Engineer: The target is a putative pyridoxine/pyridoxamine 5'-phosphate oxidase from Actinomycetes: MGEEQHELLEKAKQGTLATIKRSGMPQLSPVTPHYDRAAGTIRISMTEGRAKTANLRRDPRAALSVESADGRAWATAEGPVELIGPDDSPDGPAVQALVDWYRDAAGEHPDWDEYREVMVRDRRILMTMRVQRVYGENLG

The starting minibinder is: GREEKLAAARAELAKLKEQLSDAEKRLPIYKRIYAAAKKAGDKNTTADIRDEVDMTIDIIVGTKKKMEQVIKMIKALQ

Predicted starting complex, target first:
Amino acid sequence: MGEEQHELLEKAKQGTLATIKRSGMPQLSPVTPHYDRAAGTIRISMTEGRAKTANLRRDPRAALSVESADGRAWATAEGPVELIGPDDSPDGPAVQALVDWYRDAAGEHPDWDEYREVMVRDRRILMTMRVQRVYGENLG
Amino acid sequence: GREEKLAAARAELAKLKEQLSDAEKRLPIYKRIYAAAKKAGDKNTTADIRDEVDMTIDIIVGTKKKMEQVIKMIKALQ
């Protein structure tokens, strides 16, 4: 059970993030996650000012759902999150965290200086979930 | 040495090919979600998925650029 779900999280290139609205109802948002199993973290790049970002700043609990390509396996990861950013400087700690995220998820960017400037311009932030619970199913 | 550099470059190219394939599969899915959200007037999903579309395009463009560099390096090392 746990091994298959962790492997699915490691392979997943897209997922659905659940955050908590003021109403208490979940908000579901498509995201591009990166799971670091050794660290027990999920990192997601996002933009300041989005609904999910506001929800997380108010209530920093989240869940991420991912599925296999054929839809026959799924996993959910839950935990508290921290948000870092946005920065006004391309050399700031949030921009560095976004560089680290890109490098881990996609490798070396062909122009890191441009990437850093875009992260500032677009008010990008990094969400890090500390994974506390993983569950799911493989339907064979 | 040259053999080590060549092996590393070939491994990098294989990784970049898989990465490109994954991103090229994601992009049309995200674009369909964007179109549907925009038609429905769902401003939250429209904004969220536009971010994902833009990031995926950047990954595709960057990956192709890196692949060209790695291919040139492999040819030069052979």
């Amino acid at each position: 059970m746990g091994e298959e779900q962790h492997e699915l999280l490691e392979k997943a290139k897209q997922g659905t993030l659940a955050t908590i609205k003021r109403s208490g109802m979940p908000q579901l948002s498509p995201v591009t996650p990166h799971y670091d199993r050794a660290a027990g973290t999920i990192r997601i790049s996002m933009t300041e000012g989005r609904a999910k970002t506001a929800n997380l700043r108010r209530d920093p609990r989240a869940a991420l759902s991912v599925e296999s390509a054929d839809g026959r396996a799924w996993a959910t990861a839950e935990g508290p999150v921290e948000l870092i950013g946005p920065d006004d400087s391309p050399d700031g700690p949030a921009v560095q965290a976004l560089v680290d995220w890109y490098r881990d998820a996609a490798g070396e960017h062909p122009d890191w200086d441009e990437y850093r400037e875009v992260m500032v311009r677009d008010r990008r932030i990094l969400m890090t979930m500390r994974v506390q619970r993983v569950y799911g199913e493989n339907l064979g | 040495g040259r053999e080590e550099k060549l092996a590393a470059a070939r491994a990098e190219l294989a990784k970049l090919k898989e990465q490109l394939s994954d991103a090229e599969k994601r992009l049309p899915i995200y674009k369909r979600i964007y179109a549907a959200a925009k038609k429905a007037g769902d401003k939250n999903t429209t904004a969220d998925i536009r971010d994902e579309v833009d990031m995926t395009i950047d990954i595709i463009v960057g990956t192709k650029k890196k692949m060209e560099q790695v291919i040139k390096m492999i040819k030069a090392l052979q």

Analyst: Every structure and change in binding discussed here is predicted rather than measured.

Engineer: The binder's Ala47 rests against the target's Arg50. Its Glu52 lies against target Pro30 and Val31 and hydrogen-bonds to Thr32's side chain and backbone. Ala47 to Tyr with Glu52 to His: keep or toss?

Analyst: Toss; predicted binding worsens sharply. Tyr47 still meets Arg50, and His52 keeps the bond to Thr32's side chain but loses the one to its backbone. The salt bridge from binder Asp51 to target Arg124 also goes. These losses may explain the drop, though neither mutation can be blamed alone.

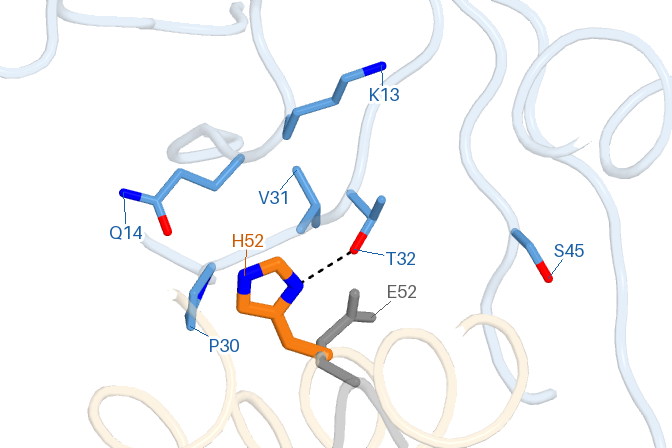
Glu52 to His near target Pro30, Val31 and Thr32, with the old side chain gray, the new one orange and target residues blue. Here and below, any dashes link polar atoms that lie close in one sampled model; the text counts only contacts that most of the models share.

Engineer: Binder Lys65 leans on target Pro110. Is Lys65 to Ile, with Glu52 to Val at the Thr32 contact, worth synthesizing for tighter binding?

Analyst: No, it is predicted to bind far worse than the start. No reliable pose emerges, so the new contacts are unknown. Valine cannot form glutamate's side-chain hydrogen bonds, but either mutation could be responsible.

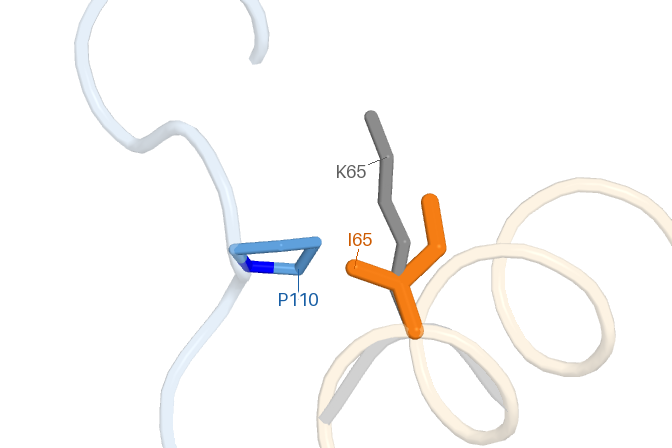
Lys65 to Ile beside target Pro110, with the variant laid onto the earlier design's pose.

Engineer: So if I introduce only Glu52 to Lys, at that same contact with target Pro30, Val31 and Thr32, does binding go down?

Analyst: Yes, computed binding drops steeply from the start, and the binder cannot be placed with confidence. Lysine reverses the charge and donates hydrogen bonds where glutamate accepts them, which probably suits the Thr32 site poorly.

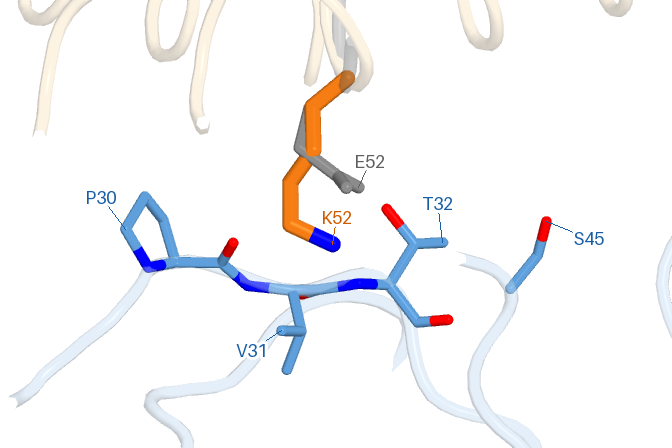
Glu52 to Lys, overlaid on the earlier design's pose, near target Pro30, Val31 and Thr32.

Engineer: Binder Gln19 touches target Ala106 and hydrogen-bonds to its backbone. What's the verdict on Gln19 to Met, together with Glu52 to Asp opposite Thr32?

Analyst: Unfavorable: much weaker predicted binding than the start, again without a trustworthy pose. Aspartate keeps the charge but may be too short to reach Thr32, while methionine gives up glutamine's hydrogen-bonding amide. The two effects cannot be separated.

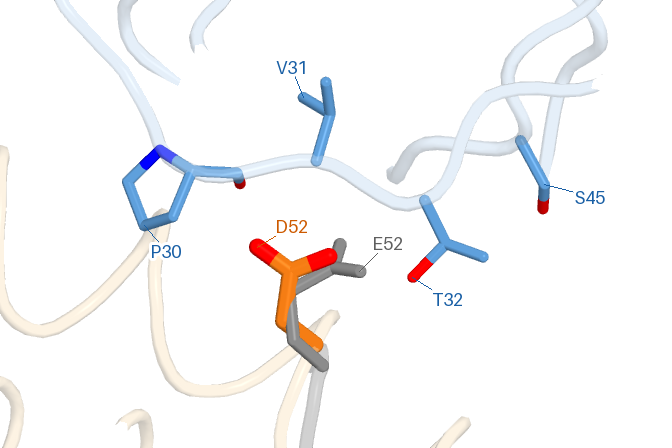
Glu52 to Asp near target Pro30, Val31 and Thr32.

Engineer: Binder Gly62, on the second helix, only grazes target Pro110. Does Gly62 to Val retain, exceed or fall short of the starting design's binding?

Analyst: It falls short in the prediction. Valine contacts target His109 and Pro110, and binder Lys66 gains bonds to the target backbone, but binder Asp58 loses its hydrogen bond to His109. The added bulk may shift how the helix sits against this loop.

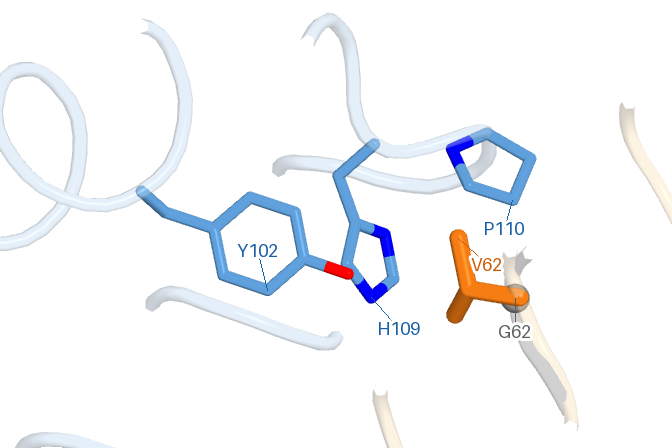
Gly62 to Val with target Tyr102, His109 and Pro110.

Engineer: Back at the contact with target Pro110, can you tell me whether Lys65 to Tyr alone improves or worsens binding?

Analyst: It greatly worsens modelled binding relative to the start. Tyrosine rests on Pro110 as lysine does, so the contacts don't explain the loss.

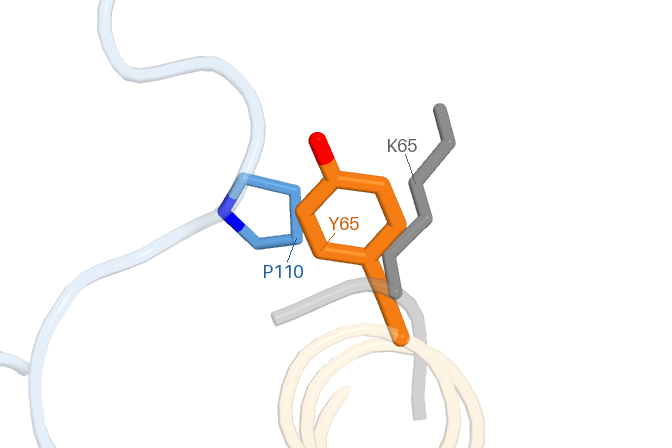
Lys65 to Tyr beside target Pro110.

Engineer: Binder Asp51 hydrogen-bonds to target Thr47 and forms salt bridges with Arg50 and Arg124. Asp51 to Asn: keep or toss?

Analyst: Toss; expected binding falls far below the start. Asparagine keeps the Thr47 bond and touches Arg124, but both salt bridges vanish. Since the two side chains are nearly the same size, the negative charge is probably what these arginines need.

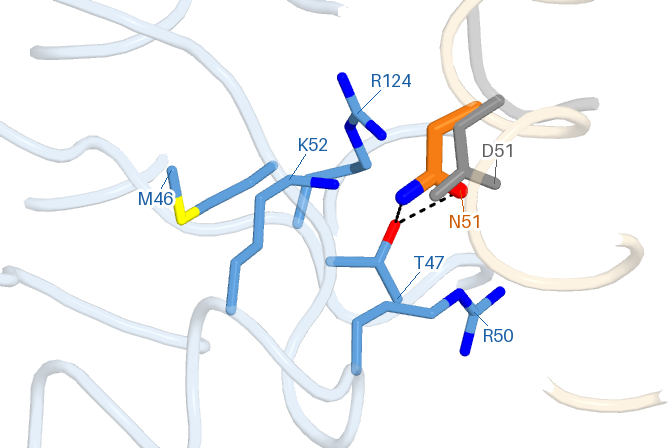
Asp51 to Asn among target Thr47, Arg50 and Arg124.

Engineer: Binder Arg26 lies against target Lys13, and binder Asp58 hydrogen-bonds to target His109. Is Arg26 to Glu with Asp58 to Leu worth making for tighter binding?

Analyst: Probably not; predicted binding looks unchanged, so the start remains the best design so far. Glu26 only brushes target Gln14, while Leu58 settles against target Tyr115. Either the old contacts matter little, or gains and losses cancel.

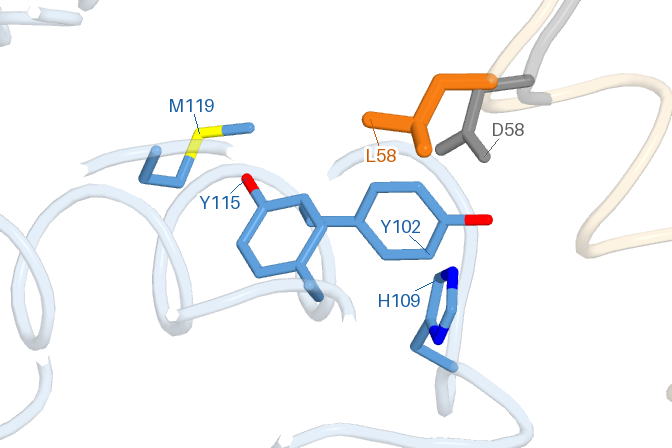
Asp58 to Leu near target Tyr102, His109 and Tyr115.

Engineer: Binder Lys66 has no stable partner on the target. If I introduce Lys66 to Arg, plus Asp58 to Gly at the His109 contact, does binding go down?

Analyst: No, predicted binding goes up a great deal, making this the best design so far, and both mutations carry forward. Gly58 makes no lasting contact, while Arg66 lies against target Glu108. Binder Asp48 also gains contacts with target Ser29, Ala51 and Lys52. Arginine's broad, positively charged tip may suit the acidic Glu108, but the credit belongs to the pair.

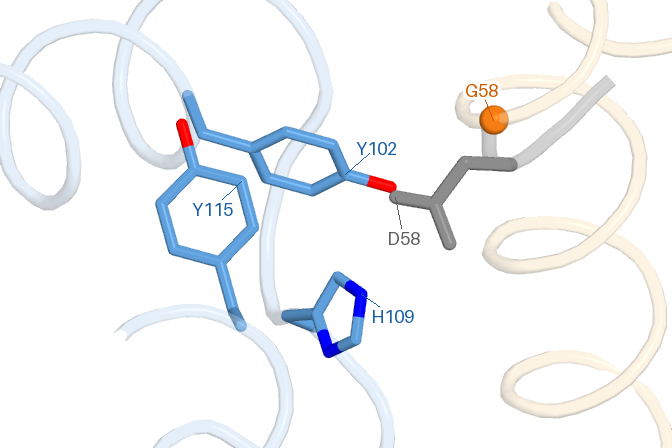
Asp58 to Gly near target Tyr102, His109 and Tyr115.

Engineer: With binder Arg66 now against target Glu108, what's the verdict on Arg66 to His?

Analyst: Unfavorable: computed binding is much weaker than in the best design so far. Histidine hardly reaches Glu108, suggesting that length, positive charge or both matter here. That supports keeping Arg66, without telling us what Gly58 contributes.

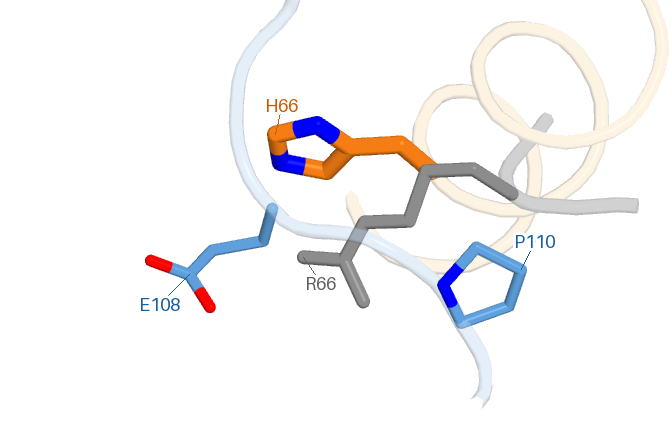
Arg66 to His with target Glu108 and Pro110.

Engineer: Binder Asp48 hydrogen-bonds to target Ser29 and the backbone of Ala51 and Lys52, and forms a salt bridge with that lysine. Binder Glu52 still holds target Thr32. Does Asp48 to Ser with Glu52 to Leu match, exceed or fall short of the best design so far?

Analyst: It falls short in predicted binding. Ser48 has just a hydrogen bond to target Lys52, and Leu52 touches only target Pro30. Stripping polar contacts from both sites is the likely cost, though each one's share is unclear.

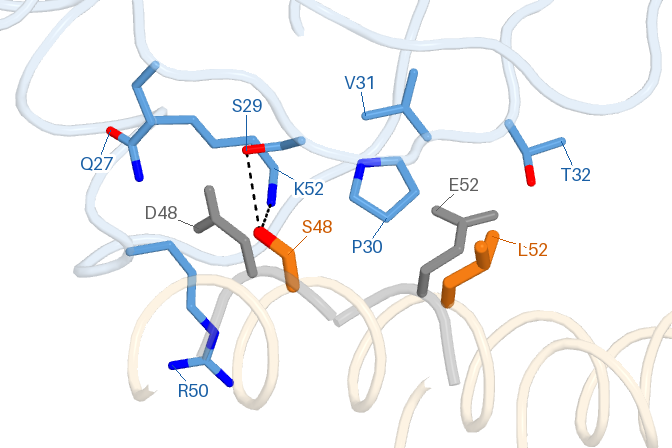
Asp48 to Ser and Glu52 to Leu near target Ser29, Pro30, Thr32 and Lys52.

Engineer: Binder Gln19 still touches target Ala106 and bonds to its backbone. Can you tell me whether Gln19 to Asn improves or worsens binding?

Analyst: It improves modelled binding, and Asn19 carries forward in the best design so far. Asparagine keeps both Ala106 interactions, so the local contacts don't explain the gain. Elsewhere, binder Arg26 picks up target Lys13 and Thr32, while some other contacts go. The shorter side chain may let the first helix settle differently.

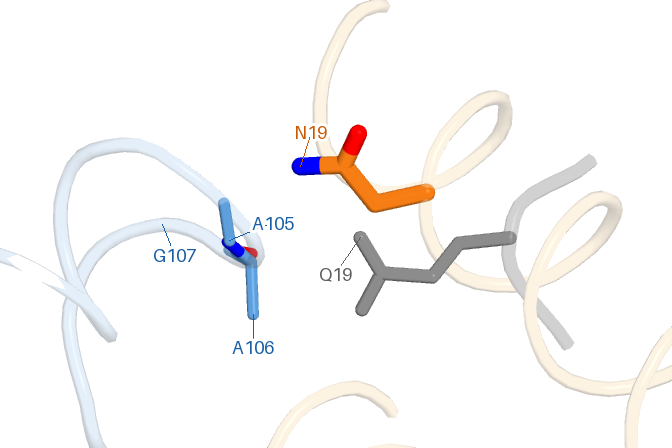
Gln19 to Asn beside target Ala105, Ala106 and Gly107.

Engineer: Glu24, on the binder's first helix, makes no consistent target contact. Glu24 to Phe: keep or toss?

Analyst: Either; predicted binding is essentially unaffected, so Glu24 stays. Phenylalanine finds no steady partner, probably because this position lies outside the interface.

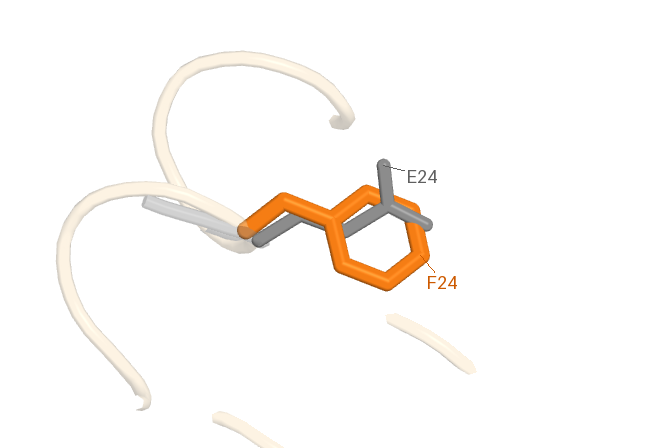
Glu24 to Phe, with no target residue close enough to be drawn.

Engineer: Binder Asn19 now holds the contact and backbone bond with target Ala106. Is Asn19 to Ser worth synthesizing for tighter binding?

Analyst: Probably not; expected binding is about the same, and Asn19 stays. Serine makes the same Ala106 interactions. Glutamine does too, so the preference seems to be for a short side chain supplying that bond.

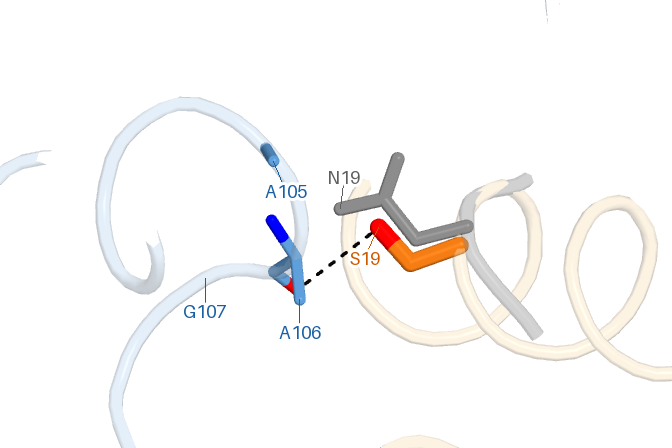
Asn19 to Ser beside target Ala105, Ala106 and Gly107.

Engineer: Binder Tyr30 rests on target Gln14 and hydrogen-bonds to Thr32 and the backbone of Val31. If I introduce Tyr30 to Gln, does binding go down?

Analyst: No, it holds steady in the prediction, and Tyr30 stays. Glutamine only skims Thr32, while binder Arg26 moves from Thr32 to Gln14. That shift may compensate, or the tyrosine's bonds may add little over bonds to water.

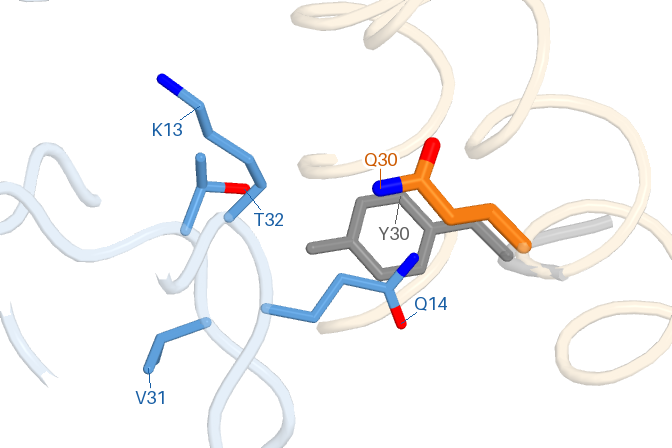
Tyr30 to Gln near target Gln14, Val31 and Thr32.

Engineer: Binder Glu52 currently touches target Val31 and bonds to Thr32's side chain and backbone. What's the verdict on Glu52 to Phe?

Analyst: Unfavorable: weaker predicted binding than the best design so far. The ring spreads over target Pro30, Val31 and Thr32 but forms no hydrogen bonds, and binder Tyr30 loses its bond to Val31. Extra nonpolar contact apparently cannot replace glutamate's polar fit.

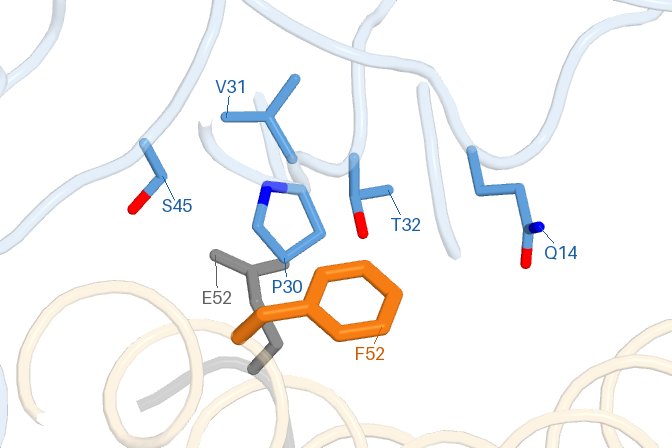
Glu52 to Phe near target Pro30, Val31 and Thr32.

Engineer: Which design is best overall?

Analyst: The one combining Gln19 to Asn, Asp58 to Gly and Lys66 to Arg. It has a confidently modelled interface and far better predicted binding than the start: GREEKLAAARAELAKLKENLSDAEKRLPIYKRIYAAAKKAGDKNTTADIRDEVDMTIGIIVGTKKRMEQVIKMIKALQ

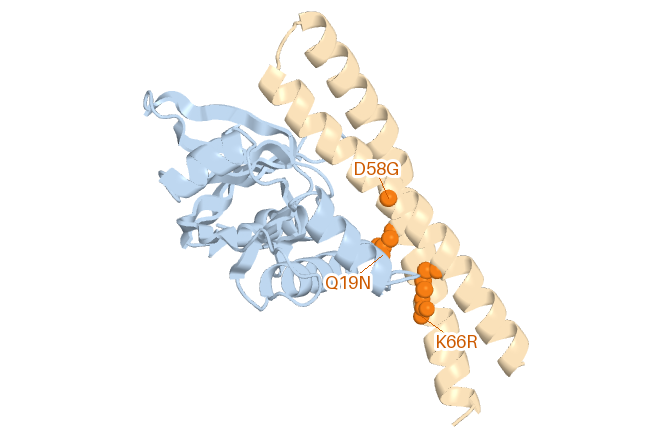
The whole final complex, with the target pale blue, the binder pale orange and side chains that differ from the start as orange spheres.

Engineer: What does this target want from a binder?

Analyst: The predictions favor an acidic patch on the binder's second helix: Asp51 facing target Thr47 and Arg50, and Glu52 bonding to target Thr32. Binder Asp48 adds contacts with target Ser29 and Lys52, though its importance is never isolated. Further along, binder Met55 and Ile59 supply nonpolar contact with target Trp101 and Tyr102 respectively, but neither is varied.

At the target's Glu108 to Pro110 loop, the predictions favor the long, positive Lys65 and Arg66, with glycine at 62. Gly58 is supported only as Arg66's companion. On the binder's first helix, they favor a short hydrogen-bonding residue at 19, Asn or Ser, while positions 24 and 30 tolerate the replacements tried.

They argue against neutralizing the binder's Asp51, replacing its Glu52, or placing valine at 62, tyrosine at 65 or histidine at 66.